The target is the regulatory protein RecX from Marinilabiliaceae.

Target sequence: MDQIRDEVKSALNKAAALCSAGEKSVSDIRTKLEKWDLSTDEMAWIIQTLINERFIDHQRFASFFVKDKFRFNKWGKRKIAFELSRKGIEQDIIQEALQTIDDADYAIVIKEILTVKLRQIKNKDPWQTKSALLRFGTSKGFETDAILQTINKLTNDDSDL

Starting minibinder sequence: DDDDDDEELEEMFRFYSERERRKLFMILFPIAVELAKRVKRTGDPELKRDLDEIMNELRILLAL

Predicted starting complex, target first:
């Protein structure tokens, strides 16, 4: 006797395929399921099944998310933590994943993004330049003190570029 | 370059602790004061635009 609707079985298979194509959080899958004709109990059953079968794993998701966003999007830890928190990732998992970012690599990325931005700034005085760099670094999710230290190095270290 | 970036910044400011928002405000405020003086002296529309942007950020930080 089959007590699971065909629509629920189809939704499970579709959600599992999405998880196989890339790491997903519970929040990611819930957003997809909400667009389908499923009851609250049916959505919960699908999500729990995906967790039980390891299609969804928040530790794996957070580890991948941190590496991906830091390496390719050049996001700072504050933006990464913010976005993981919005996805419902547990705070201890977020903090553990962020610790995988190497401190030396972190400093290099801050300098890299601010150097590129500085070269794009034209016809601005030193105060406007500092403001633009600070706002840009903040929008990428880097810590205020780290941004300012990098700005000071960039404006003190180079008169020829 | 669009409203999504500005909305994302406001949401991120909400995520900051009150201490971090206050620190950022205290750093931006003197910059805004200096820009305001320069706009008054020169009437430079580009400086005015930059001032308006930083004033909007200060307003958001203060309201949170």
């Amino acid at each position: 006797m089959d007590q699971i609707r065909d629509e629920v079985k189809s939704a499970l298979n579709k959600a599992a395929a999405l998880c196989s194509a890339g790491e997903k959080s519970v929040s990611d899958i819930r957003t997809k399921l909400e667009k389908w004709d499923l009851s609250t109990d049916e959505m919960a059953w699908i999500i729990q099944t995906l967790i039980n079968e390891r299609f969804i794993d928040h530790q794996r998701f957070a580890s991948f998310f941190v590496k991906d966003k830091f390496r390719f999007n050049k996001w700072g830890k504050r933006k990464i933590a913010f976005e993981l928190s919005r996805k419902g990732i547990e705070q201890d998992i977020i903090q553990e994943a962020l610790q995988t970012i190497d401190d030396a690599d972190y400093a290099i990325v801050i300098k890299e993004i601010l150097t590129v931005k500085l070269r794009q700034i034209k016809n601005k005085d030193p105060w406007q330049t500092k403001s633009a760099l600070l706002r840009f670094g903040t929008s990428k999710g880097f810590e205020t003190d780290a941004i300012l230290q990098t700005i000071n190095k960039l404006t003190n270290d180079d008169s020829d570029l | 370059d669009d409203d999504d970036d500005d909305e994302e910044l406001e949401e991120m400011f909400r995520f900051y602790s009150e201490r971090e928002r206050r620190k950022l405000f205290m750093i931006l405020f003197p910059i805004a004061v200096e820009l305001a003086k320069r706009v008054k002296r020169t009437g430079d529309p580009e400086l005015k635009r930059d001032l308006d942007e930083i004033m909007n950020e200060l307003r958001i930080l203060l309201a949170l």

Every structure and outcome here is a computed prediction, and none reflects a measured affinity.

Variant 1 makes the change Y16->F in the loop after the binder's first helix. Predicted affinity is essentially unchanged. Y16 rests against target R78 and T138, whereas F16 keeps only R78, and binder F13 also loses its packing on T138. The tyrosine hydroxyl appears dispensable, but removing it brings no clear benefit. The starting design remains the parent.

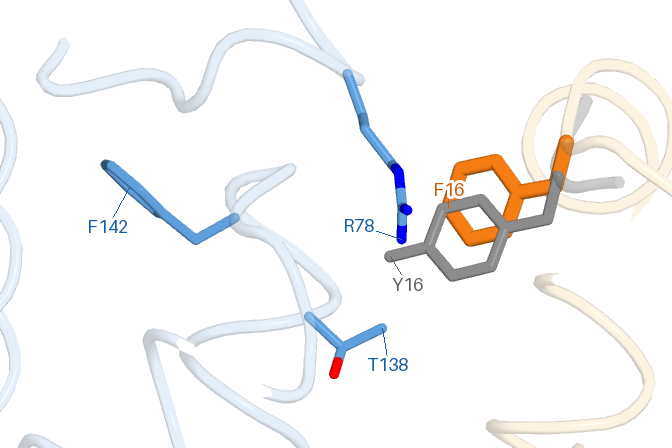
Binder Y16->F near target R78, T138 and F142, with the old side chain in gray, the new one in orange and target residues in blue. Throughout, dashed lines are the polar contacts of just the one model drawn; only those that persist from model to model count as bonds in the text.

Variant 2 combines R38->E in helix 2 with D50->L in helix 3. The calculation disfavors the pair. In the parent, R38 forms a salt bridge with target D125, and D50 forms one with target K124. The variant cannot be placed reliably on the target, so its contacts are unknown. Reversing one charge and removing the other would be expected to break both bridges, though neither change can be blamed individually. Both are dropped.

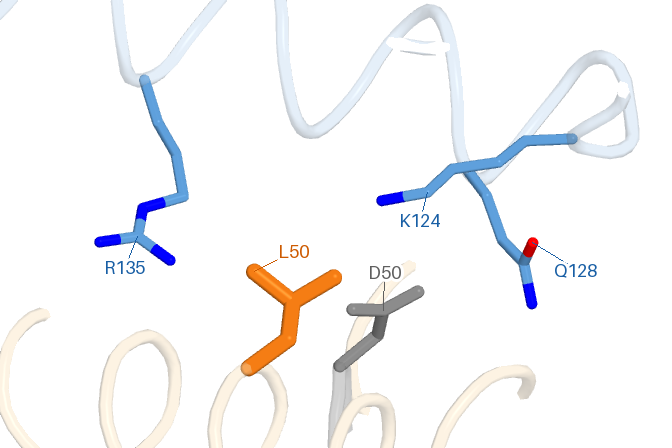
Binder D50->L with target K124, Q128 and R135.

Variant 3 carries L24->F in helix 2 and E57->D in helix 3. Together they are predicted to be harmless, with no real gain. The larger F24 keeps the leucine's contact with target L134 and reaches target T138. The shorter D57 still pairs with the charge of target R135 but no longer packs against it. Elsewhere, binder D6 and K23 gain contacts with target R135 and D145, respectively, while binder F13 loses target T138. Gains and losses may cancel, and the parent stays.

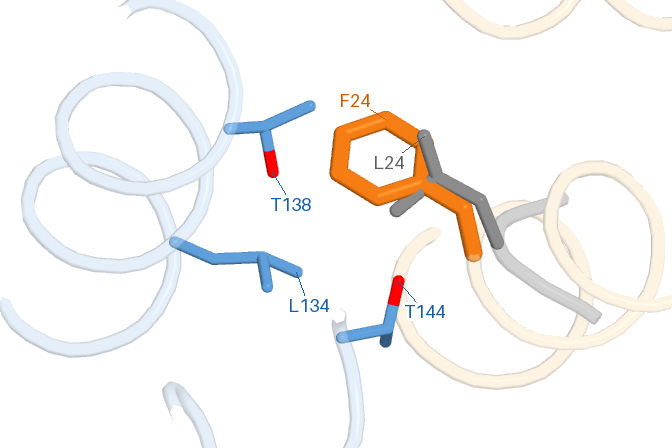
Binder L24->F beside target L134, T138 and T144.

Variant 4 pairs the loop change Y16->F with E34->Q in helix 2. Predicted affinity increases. F16 lies against target R78 and T138 as the tyrosine does, and Q34 takes over the glutamate's place against target W127. Binder F13 again loses target T138, so the contacts offer no obvious explanation. Since Y16->F alone is neutral, the gain seems to need E34->Q, by itself or in combination. A neutral amide may be easier than a carboxylate to shield from water beside an indole ring. This variant becomes the parent.

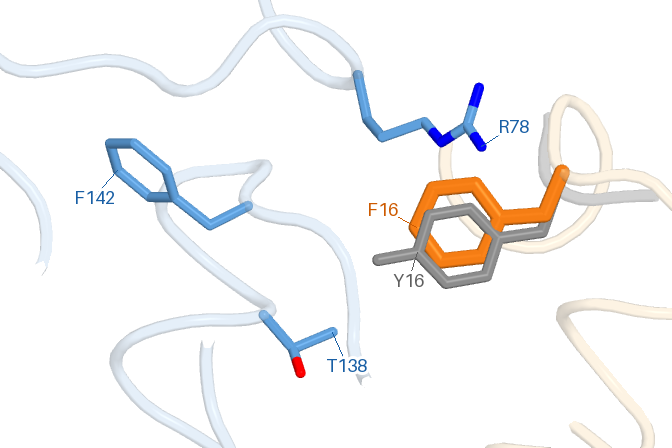
Binder Y16->F among target R78, T138 and F142.

Variant 5 introduces L28->I in helix 2. Predicted affinity decreases sharply. L28 sits against target L134 in the parent, and the isoleucine variant gives no trustworthy bound arrangement. The two side chains have the same size and similar hydrophobicity, which points to shape as the cause. Isoleucine branches closer to the backbone and may fit this helical site poorly. L28 is retained.

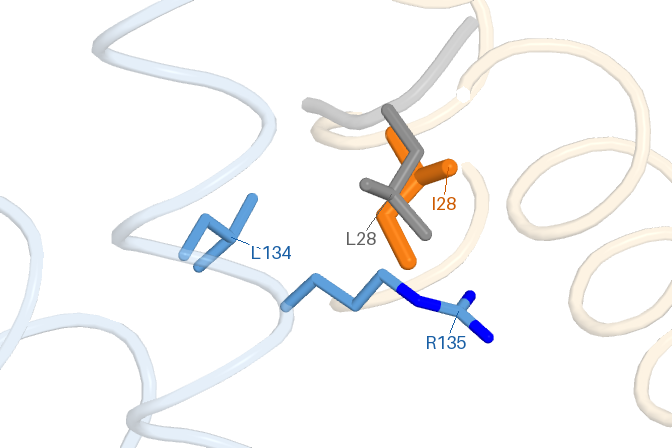
Binder L28->I with target L134 and R135.

Variant 6 has M12->L in helix 1, which is computed to be unfavorable. Both side chains touch target F82 and S139, so the local contacts do not explain the result. Farther away, packing is lost between binder R38 and target W127, and between binder D50 and target Q128. A branched leucine may seat the binder a little differently than the flexible methionine does. The parent keeps M12.

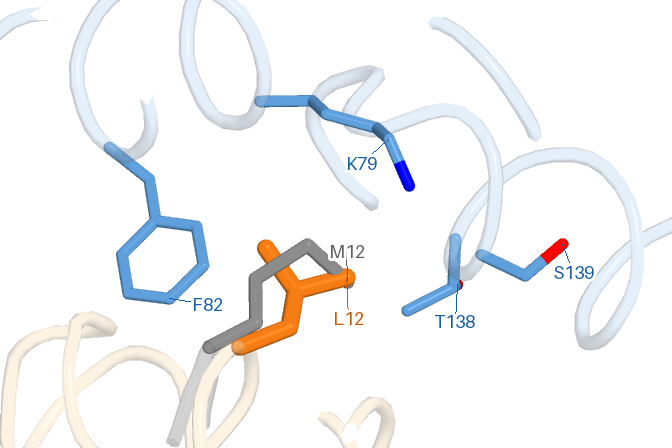
Binder M12->L near target K79, F82, T138 and S139.

Variant 7 makes P30->K in helix 2, and the calculation favors it. P30 has no persistent partner on the target, while K30 donates a hydrogen bond to the backbone of target D160. That bond may contribute, and so may the removal of a proline, which lacks the backbone NH that a regular helix uses. This variant cannot separate the two effects. K30 is carried forward in the new parent.

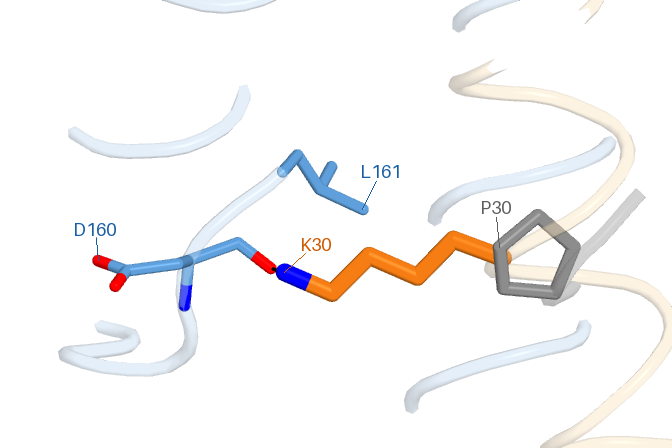
Binder P30->K with target D160 and L161.

Variant 8 combines F13->L in helix 1 with E57->M in helix 3. The pair is predicted to be helpful. Binder position 13 only grazes target T138, before and after. M57 gives up the salt bridge to target R135 but still lies against that residue, whose long aliphatic stem can suit a nonpolar neighbor. Binder F16 gains target G141 and F142, and binder E8 gains a salt bridge to target R86. Some packing by binder E20 and K23 is lost. The credit cannot be divided between the changes, and both enter the parent.

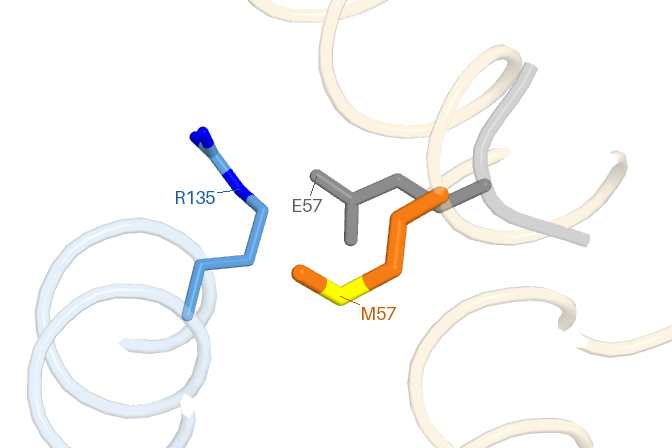
Binder E57->M beside target R135.

Variant 9 carries E8->D and L9->Q, both in helix 1. Predicted affinity holds about level. D8 preserves the salt bridge to target R86 and no longer sits close to the like charge of target E83. Binder position 9 makes no lasting contact as either leucine or glutamine. Any relief from repulsion seems too small to show in this pair, and neither change is kept.

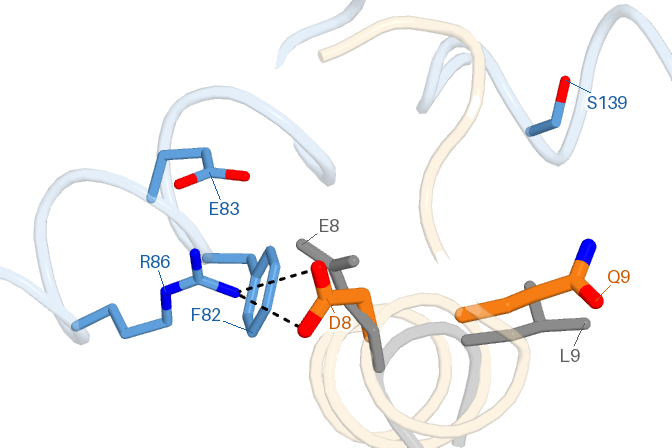
Binder E8->D and L9->Q with target F82, E83, R86 and S139.

Variant 10 places L47->F in helix 3. The calculation shows no clear preference. The ring keeps the leucine's contact with target Q128 and extends to target D125. Binder K30 and D50 pick up contacts too, but binder E20 lets go of target T144, and binder I54 of target R135. The extra bulk appears to redistribute contacts without improving the overall fit. L47 stays.

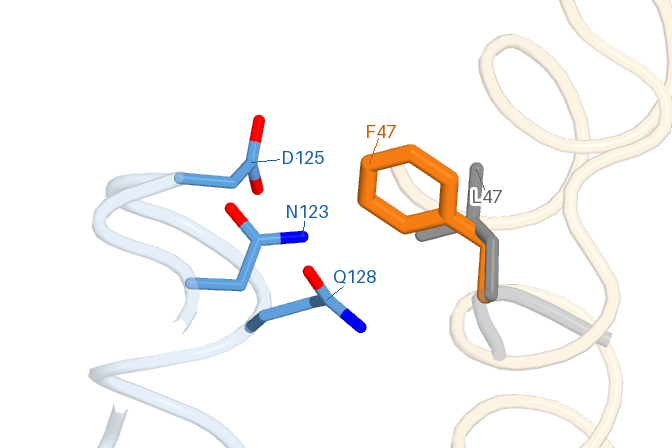
Binder L47->F near target N123, D125 and Q128.

Variant 11 makes R19->N and I27->F in helix 2. Predicted affinity decreases. The short, neutral N19 loses the arginine's salt bridge to target D145. F27 still meets target L148 but trades target L134 for L161, and binder E20 stops packing on target T144. The missing charge, the shifted hydrophobic contact or both could be responsible. The parent is unchanged.

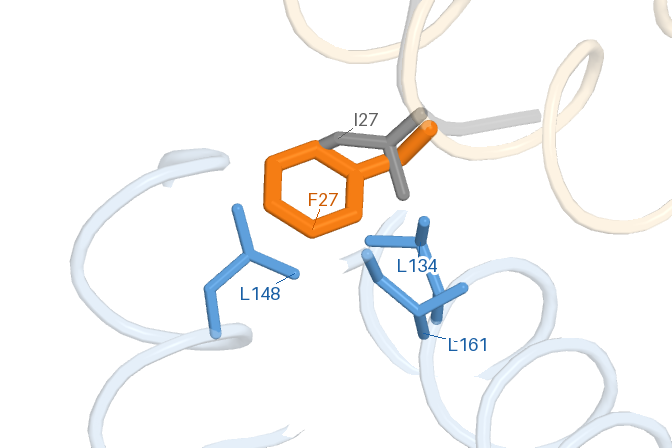
Binder I27->F among target L134, L148 and L161.

Variant 12 joins F15->M in helix 1 to I27->L in helix 2, a combination predicted to be harmful. F15 covers target A81, F82 and S85, and its backbone forms a hydrogen bond to target R78. M15 holds only A81 and F82. L27, like F27 before it, keeps target L148 but leaves L134 for L161. Binder K30 and I31 gain contacts at the end of the target chain, while binder E20 loses target T144 and binder K23 loses target L148. Hydrophobicity alone seems insufficient at one or both sites, and neither change is adopted.

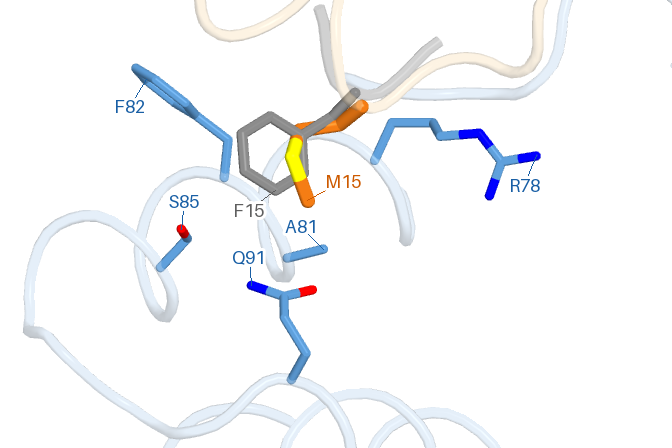
Binder F15->M with target R78, A81, F82 and S85.

Variant 13 introduces E46->D in helix 3. It is computed to be neutral. Either acid makes only glancing contact with target Q128, and the one addition elsewhere is binder K30 against target W127. Shortening a side chain at the rim while keeping its charge probably disturbs little. The parent retains E46.

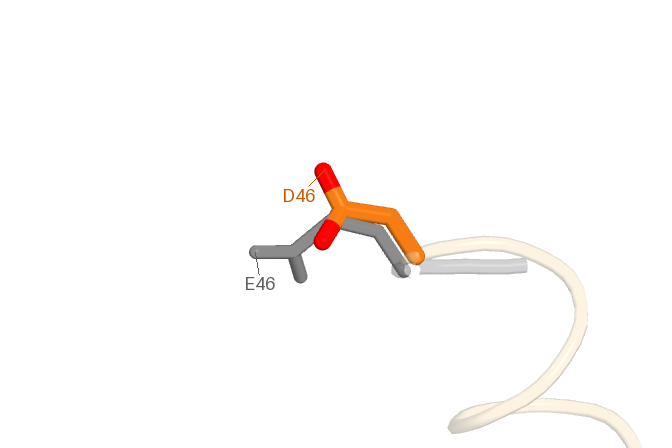
A close view of binder E46->D, with no target residue near enough to be drawn.

Variant 14 has F15->A in helix 1. The calculation strongly disfavors it. Alanine loses the packing on target A81, F82 and S85 and merely brushes target R78, without the backbone hydrogen bond. Neighboring binder F16 comes away from target G141 and F142, and binder K23 from target L148. New contacts from binder D50 and E53 to target R135 do not compensate. This single change shows the importance of F15 in the model, and suggests that its ring also helps position the adjacent loop. F15 stays.

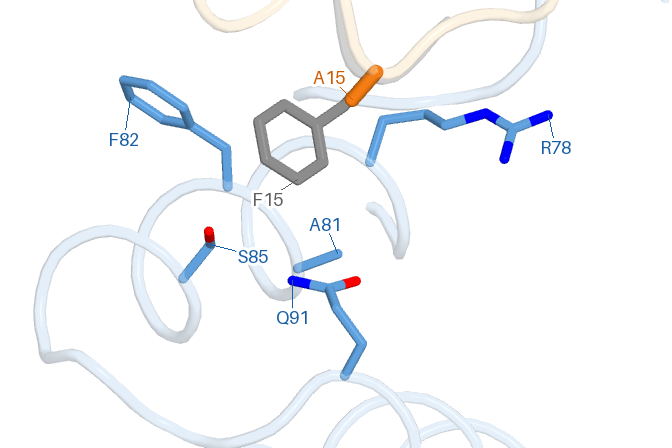
Binder F15->A beside target R78, A81, F82 and S85.

Variant 15 makes R38->K in helix 2, which is predicted to be harmless but no improvement. Lysine maintains the salt bridge to target D125 and loses the arginine's packing against target W127. The positive charge therefore seems more relevant here than the contact with the ring. The parent keeps R38.

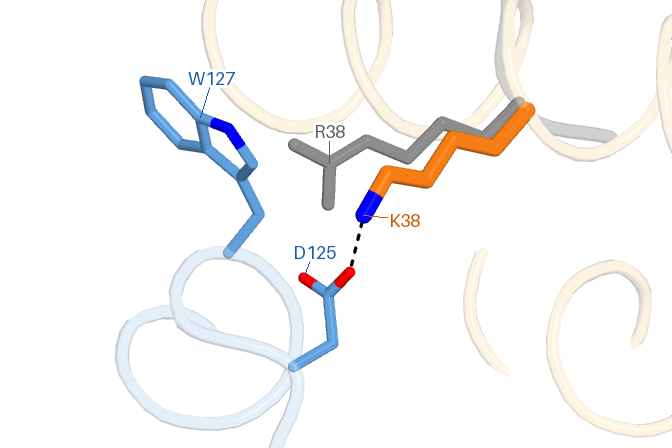
Binder R38->K with target D125 and W127.

Variant 16 carries M57->Q in helix 3. The change is computed to be unfavorable. Glutamine is similar in length and still rests on target R135, but its polar amide may suit the arginine's stem less well than a thioether does. Distant contacts shift as well: binder F16 loses target G141 and F142, and binder E20 loses packing on target T144, while binder M12 and K23 gain contacts in that region. The cause may thus extend beyond the changed site. M57 is retained.

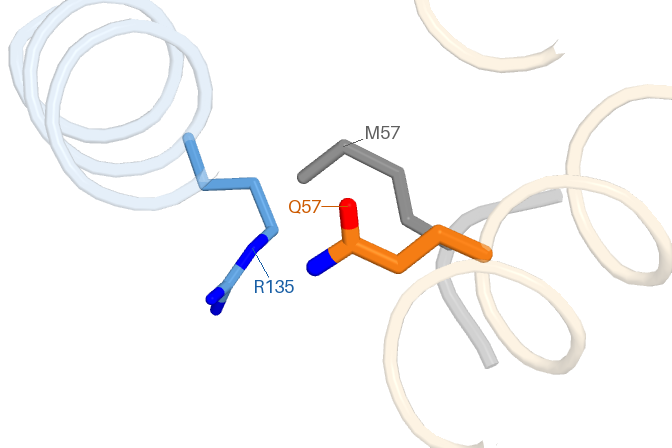
Binder M57->Q next to target R135.

Variant 17 combines F15->N in helix 1 with R19->Y in helix 2. Predicted affinity decreases. The small, polar N15 touches only target F82, and Y19 finds no stable partner in place of the salt bridge to target D145. Binder F16 and K23 lose the same contacts as with F15->A, although helix 3 gains some with target N123, D125 and Q128. Either change could account for the decline, and both are discarded.

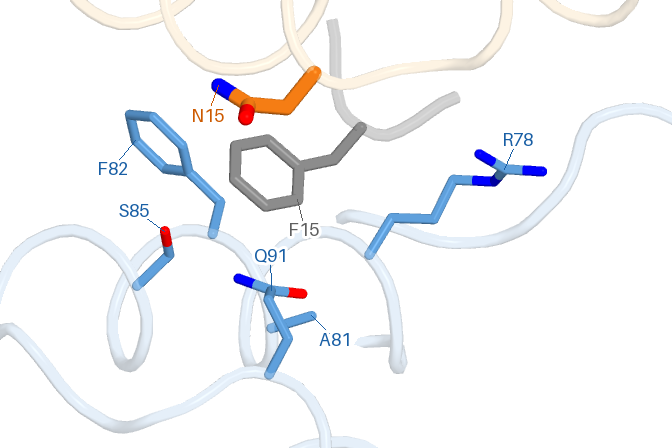
Binder F15->N near target R78, A81, F82 and S85.

The best design overall is variant 8, which carries F13->L, Y16->F, P30->K, E34->Q and E57->M. The calculation favors it over the starting design by a large margin, and its interface is predicted with confidence.

Final sequence: DDDDDDEELEEMLRFFSERERRKLFMILFKIAVQLAKRVKRTGDPELKRDLDEIMNMLRILLAL

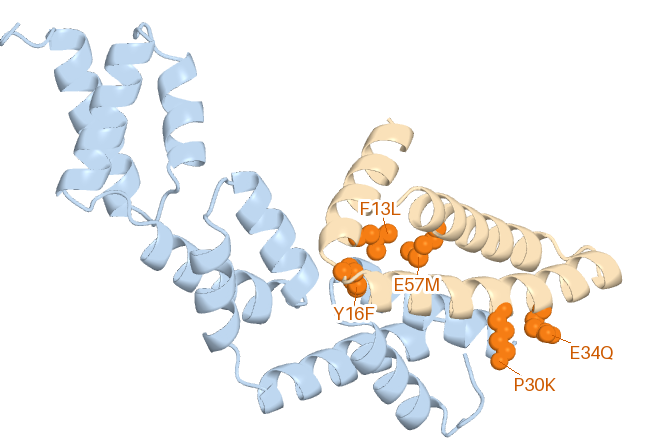
The whole final complex, with the target in pale blue, the binder in pale orange and side chains that differ from the start as orange spheres.

Against this target, the predictions favor closely fitted nonpolar side chains bordered by complementary charges. They prefer phenylalanine at binder position 15, across target A81, F82 and S85, and methionine over leucine at position 12. Binder F16 covers target R78, T138, G141 and F142 and needs no hydroxyl. On helix 2, binder L24, I27 and L28 gather around target L134. Leucine is strongly preferred to isoleucine at 28, while the support for I27 comes only from paired changes. Methionine is favored over glutamine at binder position 57, against target R135, and lysine over proline at 30, although the K30 hydrogen bond does not persist in the final model. A neutral Q34 beside target W127 is favored in the presence of F16.

Around this core, the favored models place positive binder residues at 19 and 23 near target D145 and at 38 near target D125, where arginine and lysine both serve. Acidic binder residues at 8, 20 and 53 face target R86, R78 and R135, respectively. The predictions argue against replacing the F15 ring with a small or polar group, or treating similar hydrophobic residues as interchangeable. They also suggest caution in removing the charges at binder positions 19, 38 and 50, although each was removed only alongside another change. Extra bulk at 47 or a shorter acid at 46 brings no predicted gain.